User: The target is the CheY-P phosphatase CheX from Mucispirillum.

Target sequence: MKAEYLNCVMSGVLDVIDQCFHVECKKGKPYVYHYDINLNHLSAVIRMAGDKKGAFVLALSEDDAKKMASALIMEEKQFLDKDVMDAIGEIINMISGSAKGKLTELGFTFKLSTPAFILGKGTRLFKEVEYAPYICVPFSTEIGDFTIQVSLR

Starting minibinder: MEITIKFPNPEEQKKYMARAYGKLLEIYNEYKESEKDNPDDDSLYLIMEPDEGRIVLRLGDESIEVKAKEDNSIKVKTNSPKFLEVLQ

The two are predicted to dock like this:
């Protein structure tokens, strides 16, 4: 994956965190992950189809999912319920939509899926398609820590 | 076992899928909370794929798959009478 594609995705993440939460977001060091296996308890995934094939993954702990959802809804969530899942889905929709807008300026045409959710560490992210390897970037915020995994080919 | 449930329109099918997701998510949370002392247990997972119209819950050897079809039906595949009763 070209560095300019990764920069579009990272810019989309930072824009969304700033616009939705108005908190500082510390970007960690990128690393490569060679498997389509869920490393955290929750992954929200969006597939990309068109000029490029790819996937966006928002990976986080269940506790961090409740924290981020609580911040978005402006209501404390104690359980990983449908409201939390919907909030996480909205966050990855905004991130991937922002990233898509920036990538479209580079000349790409593609469509994004709706978010799918995988709960349970060690389970496969996708049933019949392989998107690995991923570039993974951890993010730290006061409203929760998360990792963005991206594969774009 | 496999059960087919038929609905008169896509709206009723979607309502059933939304209720099924909510109920299976509650089961996931109940078992996840009861197994806090075993955090690396990979026998429990829940998958929700809206574009495929598919929900899967697995707990050990027991599983249930709920899949929406284009003819406004829903197919439920399970080896767990317990999970099936929750959806009824």
């Amino acid at each position: 994956m070209k560095a300019e594609y990764l920069n579009c995705v990272m810019s989309g993440v930072l824009d969304v965190i700033d616009q939705c939460f108005h908190v500082e977001c510390k970007k960690g060091k990128p690393y490569v992950y060679h498997y389509d296996i869920n490393l955290n308890h929750l992954s929200a995934v969006i597939r990309m189809a068109g000029d490029k094939k790819g996937a966006f993954v928002l990976a986080l702990s269940e506790d961090d999912a409740k924290k981020m959802a609580s911040a978005l809804i402006m209501e404390e969530k104690q359980f990983l319920d449908k409201d939390v899942m919907d909030a996480i889905g909205e966050i990855i929709n905004m991130i991937s939509g922002s990233a898509k807008g920036k990538l479209t300026e580079l000349g790409f045409t593609f469509k994004l899926s709706t978010p799918a959710f995988i709960l349970g560490k060690g389970t496969r992210l996708f049933k019949e398609v392989e998107y690995a390897p991923y570039i993974c970037v951890p993010f730290s915020t006061e409203i929760g820590d998360f990792t963005i995994q991206v594969s774009l080919r | 076992m496999e059960i087919t449930i038929k609905f008169p329109n896509p709206e009723e099918q979607k309502k059933y899928m939304a209720r099924a997701y909510g109920k299976l998510l509650e089961i996931y949370n109940e078992y996840k909370e009861s197994e806090k002392d075993n955090p690396d247990d990979d026998s429990l997972y829940l998958i929700m794929e809206p574009d495929e119209g598919r929900i899967v819950l697995r707990l050990g050897d027991e599983s249930i798959e709920v899949k929406a079809k284009e003819d406004n039906s829903i197919k439920v595949k399970t080896n767990s009478p317990k999970f099936l009763e929750v959806l009824q």

Advisor: All structures and binding effects discussed here are computed, not measured.

User: What does I47V do to the binder?

Advisor: Predicted affinity stays about level. Valine is one carbon shorter, but from the binder's second strand it still rests against target Ile118. Binder Asp40 loses its salt bridge to target Lys121 at no evident cost. The parent is kept.

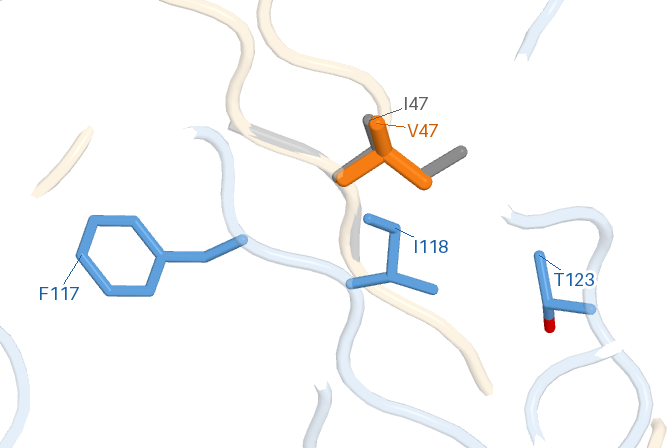
I47V near target Phe117, Ile118 and Thr123, with the old side chain gray, the new one orange and target residues blue. The close-ups each come from a single predicted structure, whose polar contacts are dashed; only those that persist from model to model count as bonds in the text.

User: And R54V, in the third strand?

Advisor: The design is predicted to bind about as well as the parent, which stays. Arg54 sits near the similarly positive target Lys127, while valine makes no lasting contact. Removing that possible repulsion brings no clear benefit.

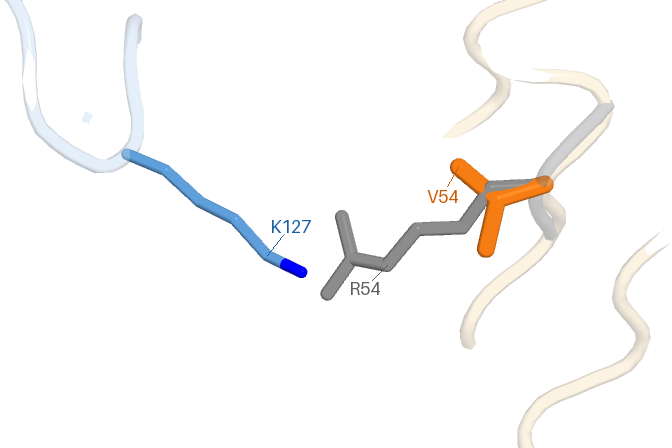
R54V with target Lys127.

User: What about Y28H, L44K and P50M together?

Advisor: Predicted affinity falls, so the parent stands. In the first helix, His28 keeps tyrosine's hydrogen bond to target Glu62 and its contact with Leu119. On the second strand, Leu44 grazes target Leu119 and Gly120, whereas lysine finds no stable partner. In the following loop, Pro50 lies against target Pro115 and Ala116, but methionine meets Phe117 instead. The binder shifts, losing contacts with target Leu80, Ile118 and Lys121. Replacing the rigid proline may contribute, though no mutation is isolated.

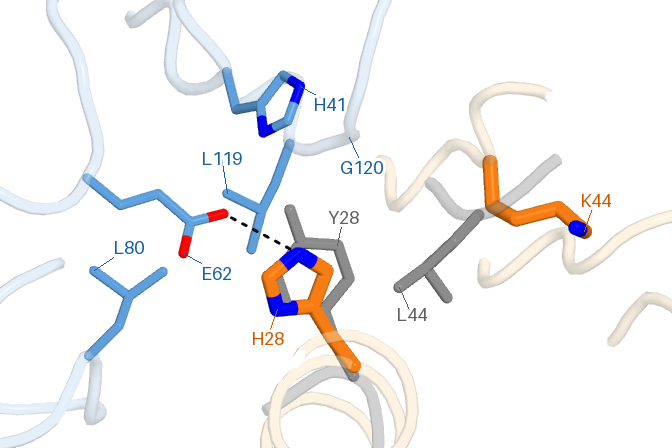
Y28H and L44K near target His41, Glu62, Leu80, Leu119 and Gly120.

User: How does the combination L25Q, P50E and R54E fare?

Advisor: It is predicted to bind far more weakly and is dropped. No reliable pose emerges, so the new contacts are unknown. In the parent, helix residue Leu25 leans on target Asp81, and Pro50 on Pro115 and Ala116. Making both polar could undermine two separate patches, but the effect of Glu54 cannot be separated from theirs.

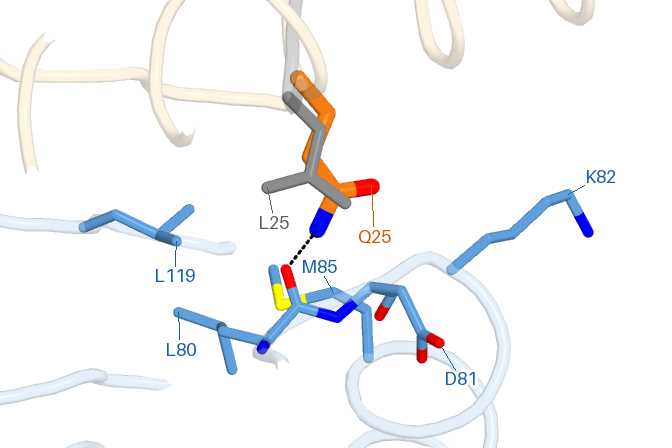
L25Q near target Leu80, Asp81, Lys82, Met85 and Leu119.

User: What happens with Y45R?

Advisor: Predicted affinity rises, and this design becomes the parent. On the second strand, tyrosine lies against target Thr123. Arginine instead touches Ile118 and hydrogen-bonds to the backbone of Lys121 and Arg124, while binder Tyr28 gains a hydrogen bond to target Gly120. A few contacts elsewhere go. This target loop may be easier to fit without a bulky ring, with arginine's hydrogen bonds a possible bonus.

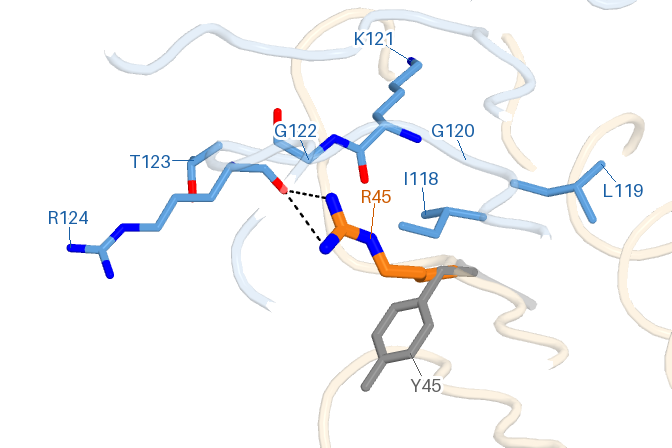
Y45R beside the target stretch from Ile118 to Arg124.

User: And M48L?

Advisor: Predicted binding hardly changes, and the parent remains. Like methionine, leucine packs against target Phe117 and pairs with it backbone to backbone, an interaction that needs no particular side chain. Binder Tyr28 loses its hold on target Glu62 without an apparent penalty.

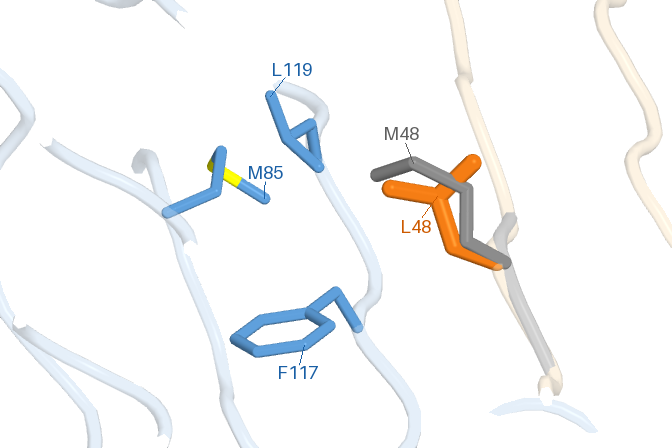
M48L with target Met85, Phe117 and Leu119.

User: What do Y21W and E49D do together?

Advisor: The design is predicted to bind more tightly, and both mutations carry forward. In the first helix, Trp21 covers target Lys82 and Met85 as tyrosine does, but with a broader ring. On the second strand, Glu49 only brushes target Arg47, Ala116 and Glu128. The shorter aspartate forms a salt bridge with Arg47 and sits against Ala116, despite the negative Glu128 nearby. Either mutation, or both, could account for the gain.

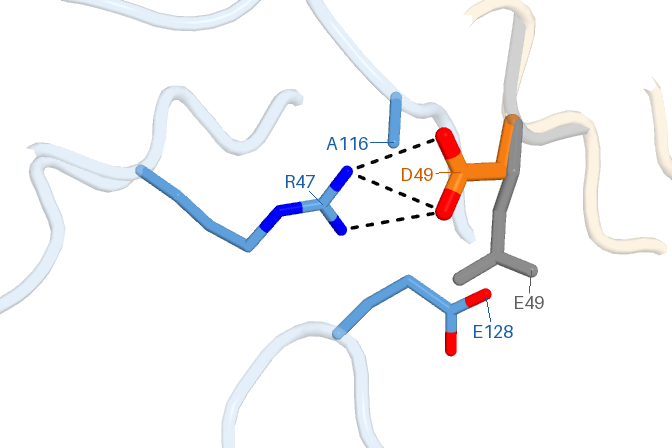
E49D with target Arg47, Ala116 and Glu128.

User: Does E65V matter?

Advisor: Predicted affinity is essentially unchanged. Neither side chain at this fourth-strand position keeps contact with the target, and the parent stays.

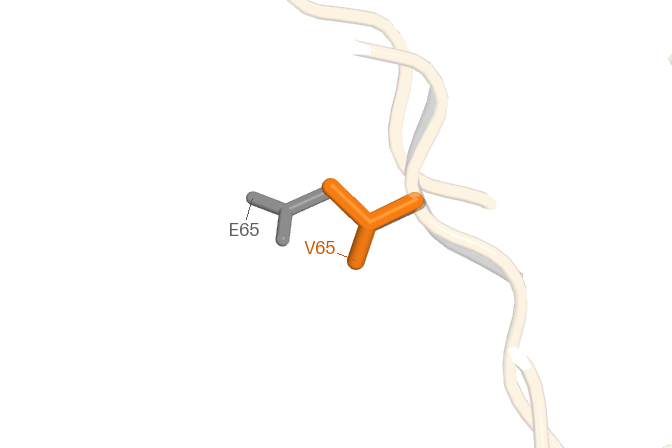
E65V, with no target residue close enough to draw.

User: What about M48F?

Advisor: It is predicted to bind much like the parent and is not kept. The backbone pairing with target Phe117 survives, but methionine's packing there is lost, as is that of binder Leu46 on target Leu119. The backbone seems to matter more than the side chain at position 48.

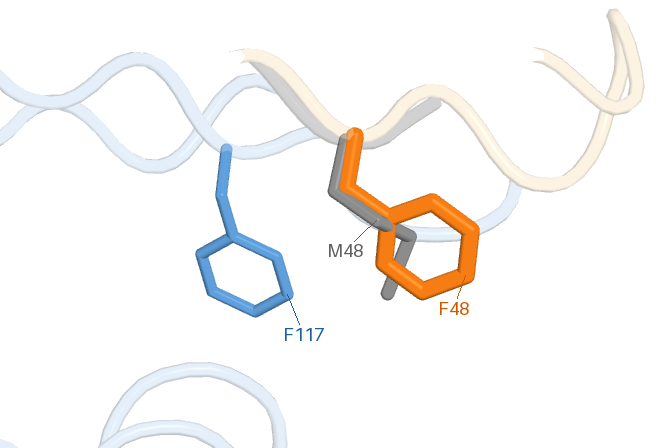
M48F with target Phe117.

User: And N29V with I47V?

Advisor: Predicted affinity holds steady, so the parent does too. In the first helix, valine swaps Asn29's hydrogen bond to the backbone of target Leu80 for nonpolar contact with that residue. Val47 keeps isoleucine's contact with target Ile118 but no longer reaches Phe126.

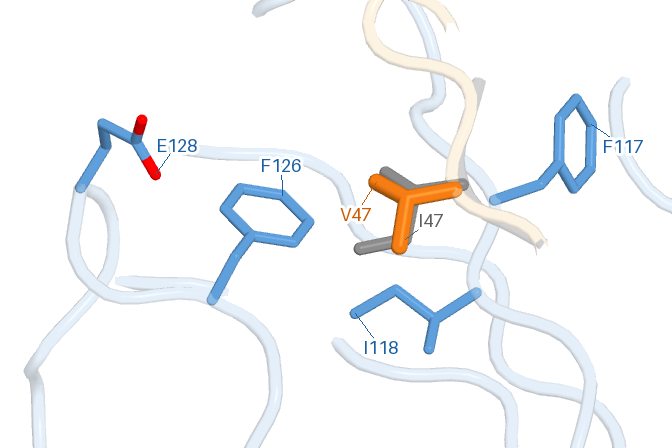
I47V near target Phe117, Ile118, Phe126 and Glu128.

User: What if R45V accompanies I47V?

Advisor: There is little change in predicted binding, and neither mutation is kept. Arg45 hydrogen-bonds to the backbone of target Lys121 and touches Phe126, whereas Val45 nestles against Gly122 and Leu125. Val47 retains target Phe126 and trades Ile118 for Leu125. Nonpolar packing may make up for the lost hydrogen bond, so arginine appears replaceable.

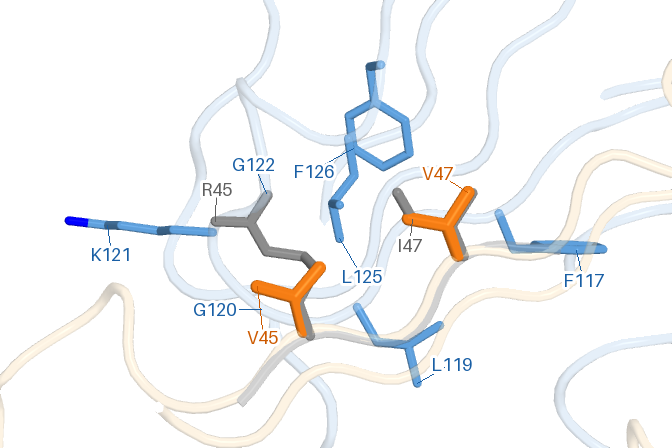
R45V and I47V near target Phe117, Leu119 to Gly122, Leu125 and Phe126.

User: How about P39E?

Advisor: The design is predicted to bind about as tightly as the parent, which is retained. The backbone of Pro39, in a binder loop, hydrogen-bonds to target Lys121, while glutamate has no consistent contact. That bond looks dispensable.

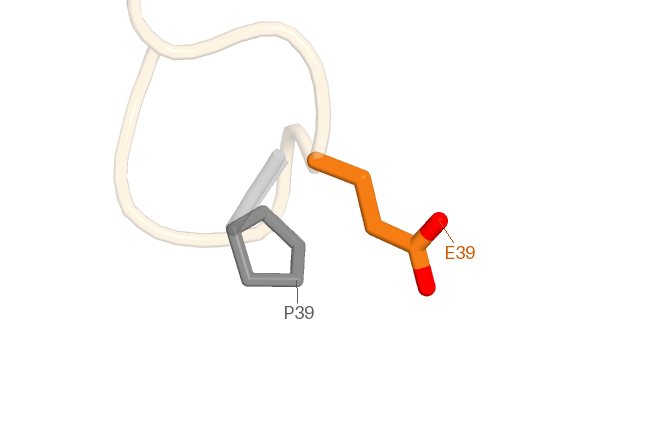
P39E, with the old binder laid onto the new pose and no target residue close enough to draw.

User: And I47V alone on this parent?

Advisor: Predicted affinity barely moves. Valine touches target Ile118 and Phe126 just as isoleucine does, suggesting the extra carbon adds little. Ile47 stays.

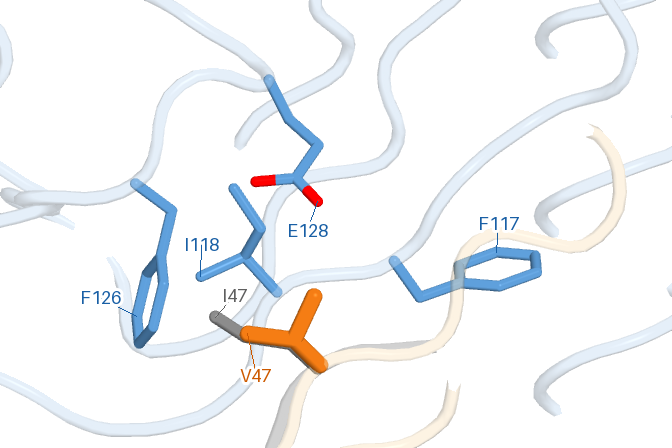
I47V with target Phe117, Ile118, Phe126 and Glu128.

User: What comes of R45W with D51Q?

Advisor: This design is predicted to bind more weakly and is set aside. Trp45 rests on target Thr123, as the original tyrosine does, giving up arginine's contacts with Lys121 and Phe126. In the loop after the strand, Asp51 hydrogen-bonds to both the backbone and side chain of target Thr114, while the longer glutamine touches Arg47 instead. Binder Tyr28 also lets go of target Gly120. The bulky ring, the lost threonine bonds or both may be responsible.

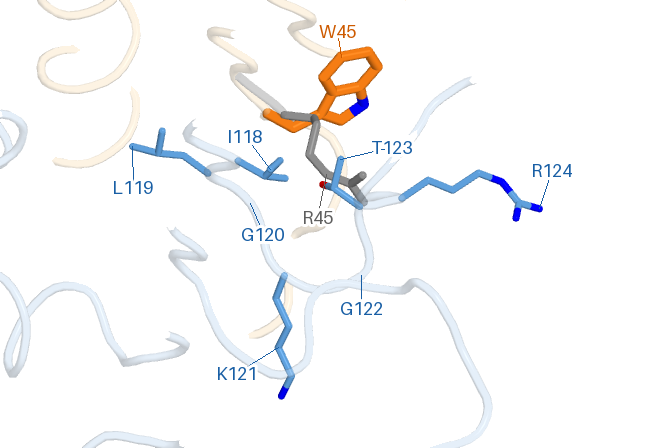
R45W beside target residues Ile118 to Arg124.

User: What about P10A, A18D and D41P?

Advisor: Predicted affinity rises, and all three are kept. In the first helix, position 10 has no sustained target contact before or after. Ala18 has none either, but Asp18 hydrogen-bonds through its backbone to target Lys82. In the loop, Asp41 skims target Lys121, and proline skims Lys121 and Gly122. Proline might stiffen the loop, but these modest contacts do not clearly explain the gain or single out a mutation.

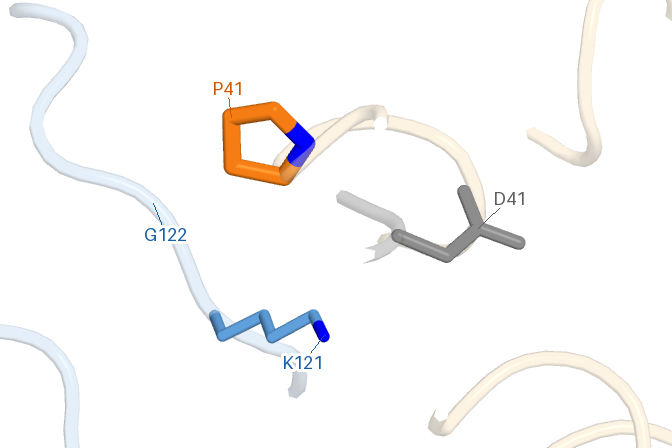
D41P near target Lys121 and Gly122, with the old binder laid onto the new pose.

User: Which design is best overall?

Advisor: This last one, carrying P10A, A18D, Y21W, D41P, Y45R and E49D. It is predicted to bind far more tightly than the starting design, with a confidently modelled interface.

Final sequence: MEITIKFPNAEEQKKYMDRAWGKLLEIYNEYKESEKDNPDPDSLRLIMDPDEGRIVLRLGDESIEVKAKEDNSIKVKTNSPKFLEVLQ

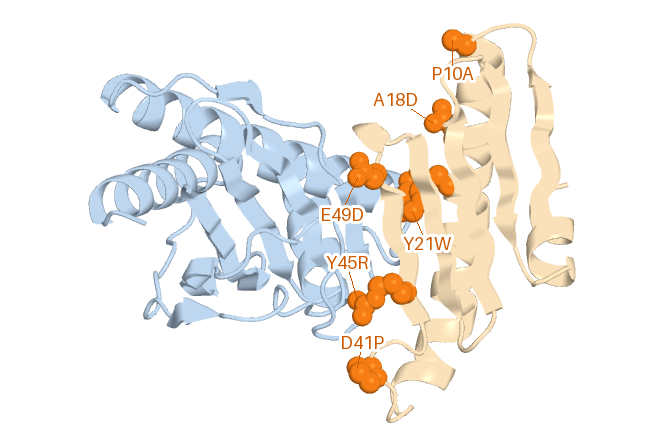
The final complex, with the target pale blue, the binder pale orange and side chains that differ from the start as orange spheres.

User: What does this target want from a binder?

Advisor: The predictions favor a strand that pairs with target Phe117 and Leu119 through the backbones of binder residues 48 and 46. Position 48 accepts several hydrophobic side chains, and 47 takes isoleucine or valine against target Ile118 and Phe126. At 45 they favor arginine, or valine when paired with Val47, over large aromatics. Aspartate at 49 suits target Arg47, followed by Pro50 against target Pro115 and Ala116, and Asp51 bonded to target Thr114.

On the helix, the favored arrangement has Trp21 over target Lys82 and Met85, Leu25 against target Asp81 and Lys82, and Tyr28 hydrogen-bonded to target Glu62 and Gly120. The final model also has salt bridges from binder Lys32, Asp42 and Arg54 to target Glu62, Arg124 and Glu128 respectively, though their individual value is unproven.

The predictions caution against a bulky ring at 45, a polar residue at 25, and replacing Pro50 or Asp51, although the evidence for these comes largely from combined mutations.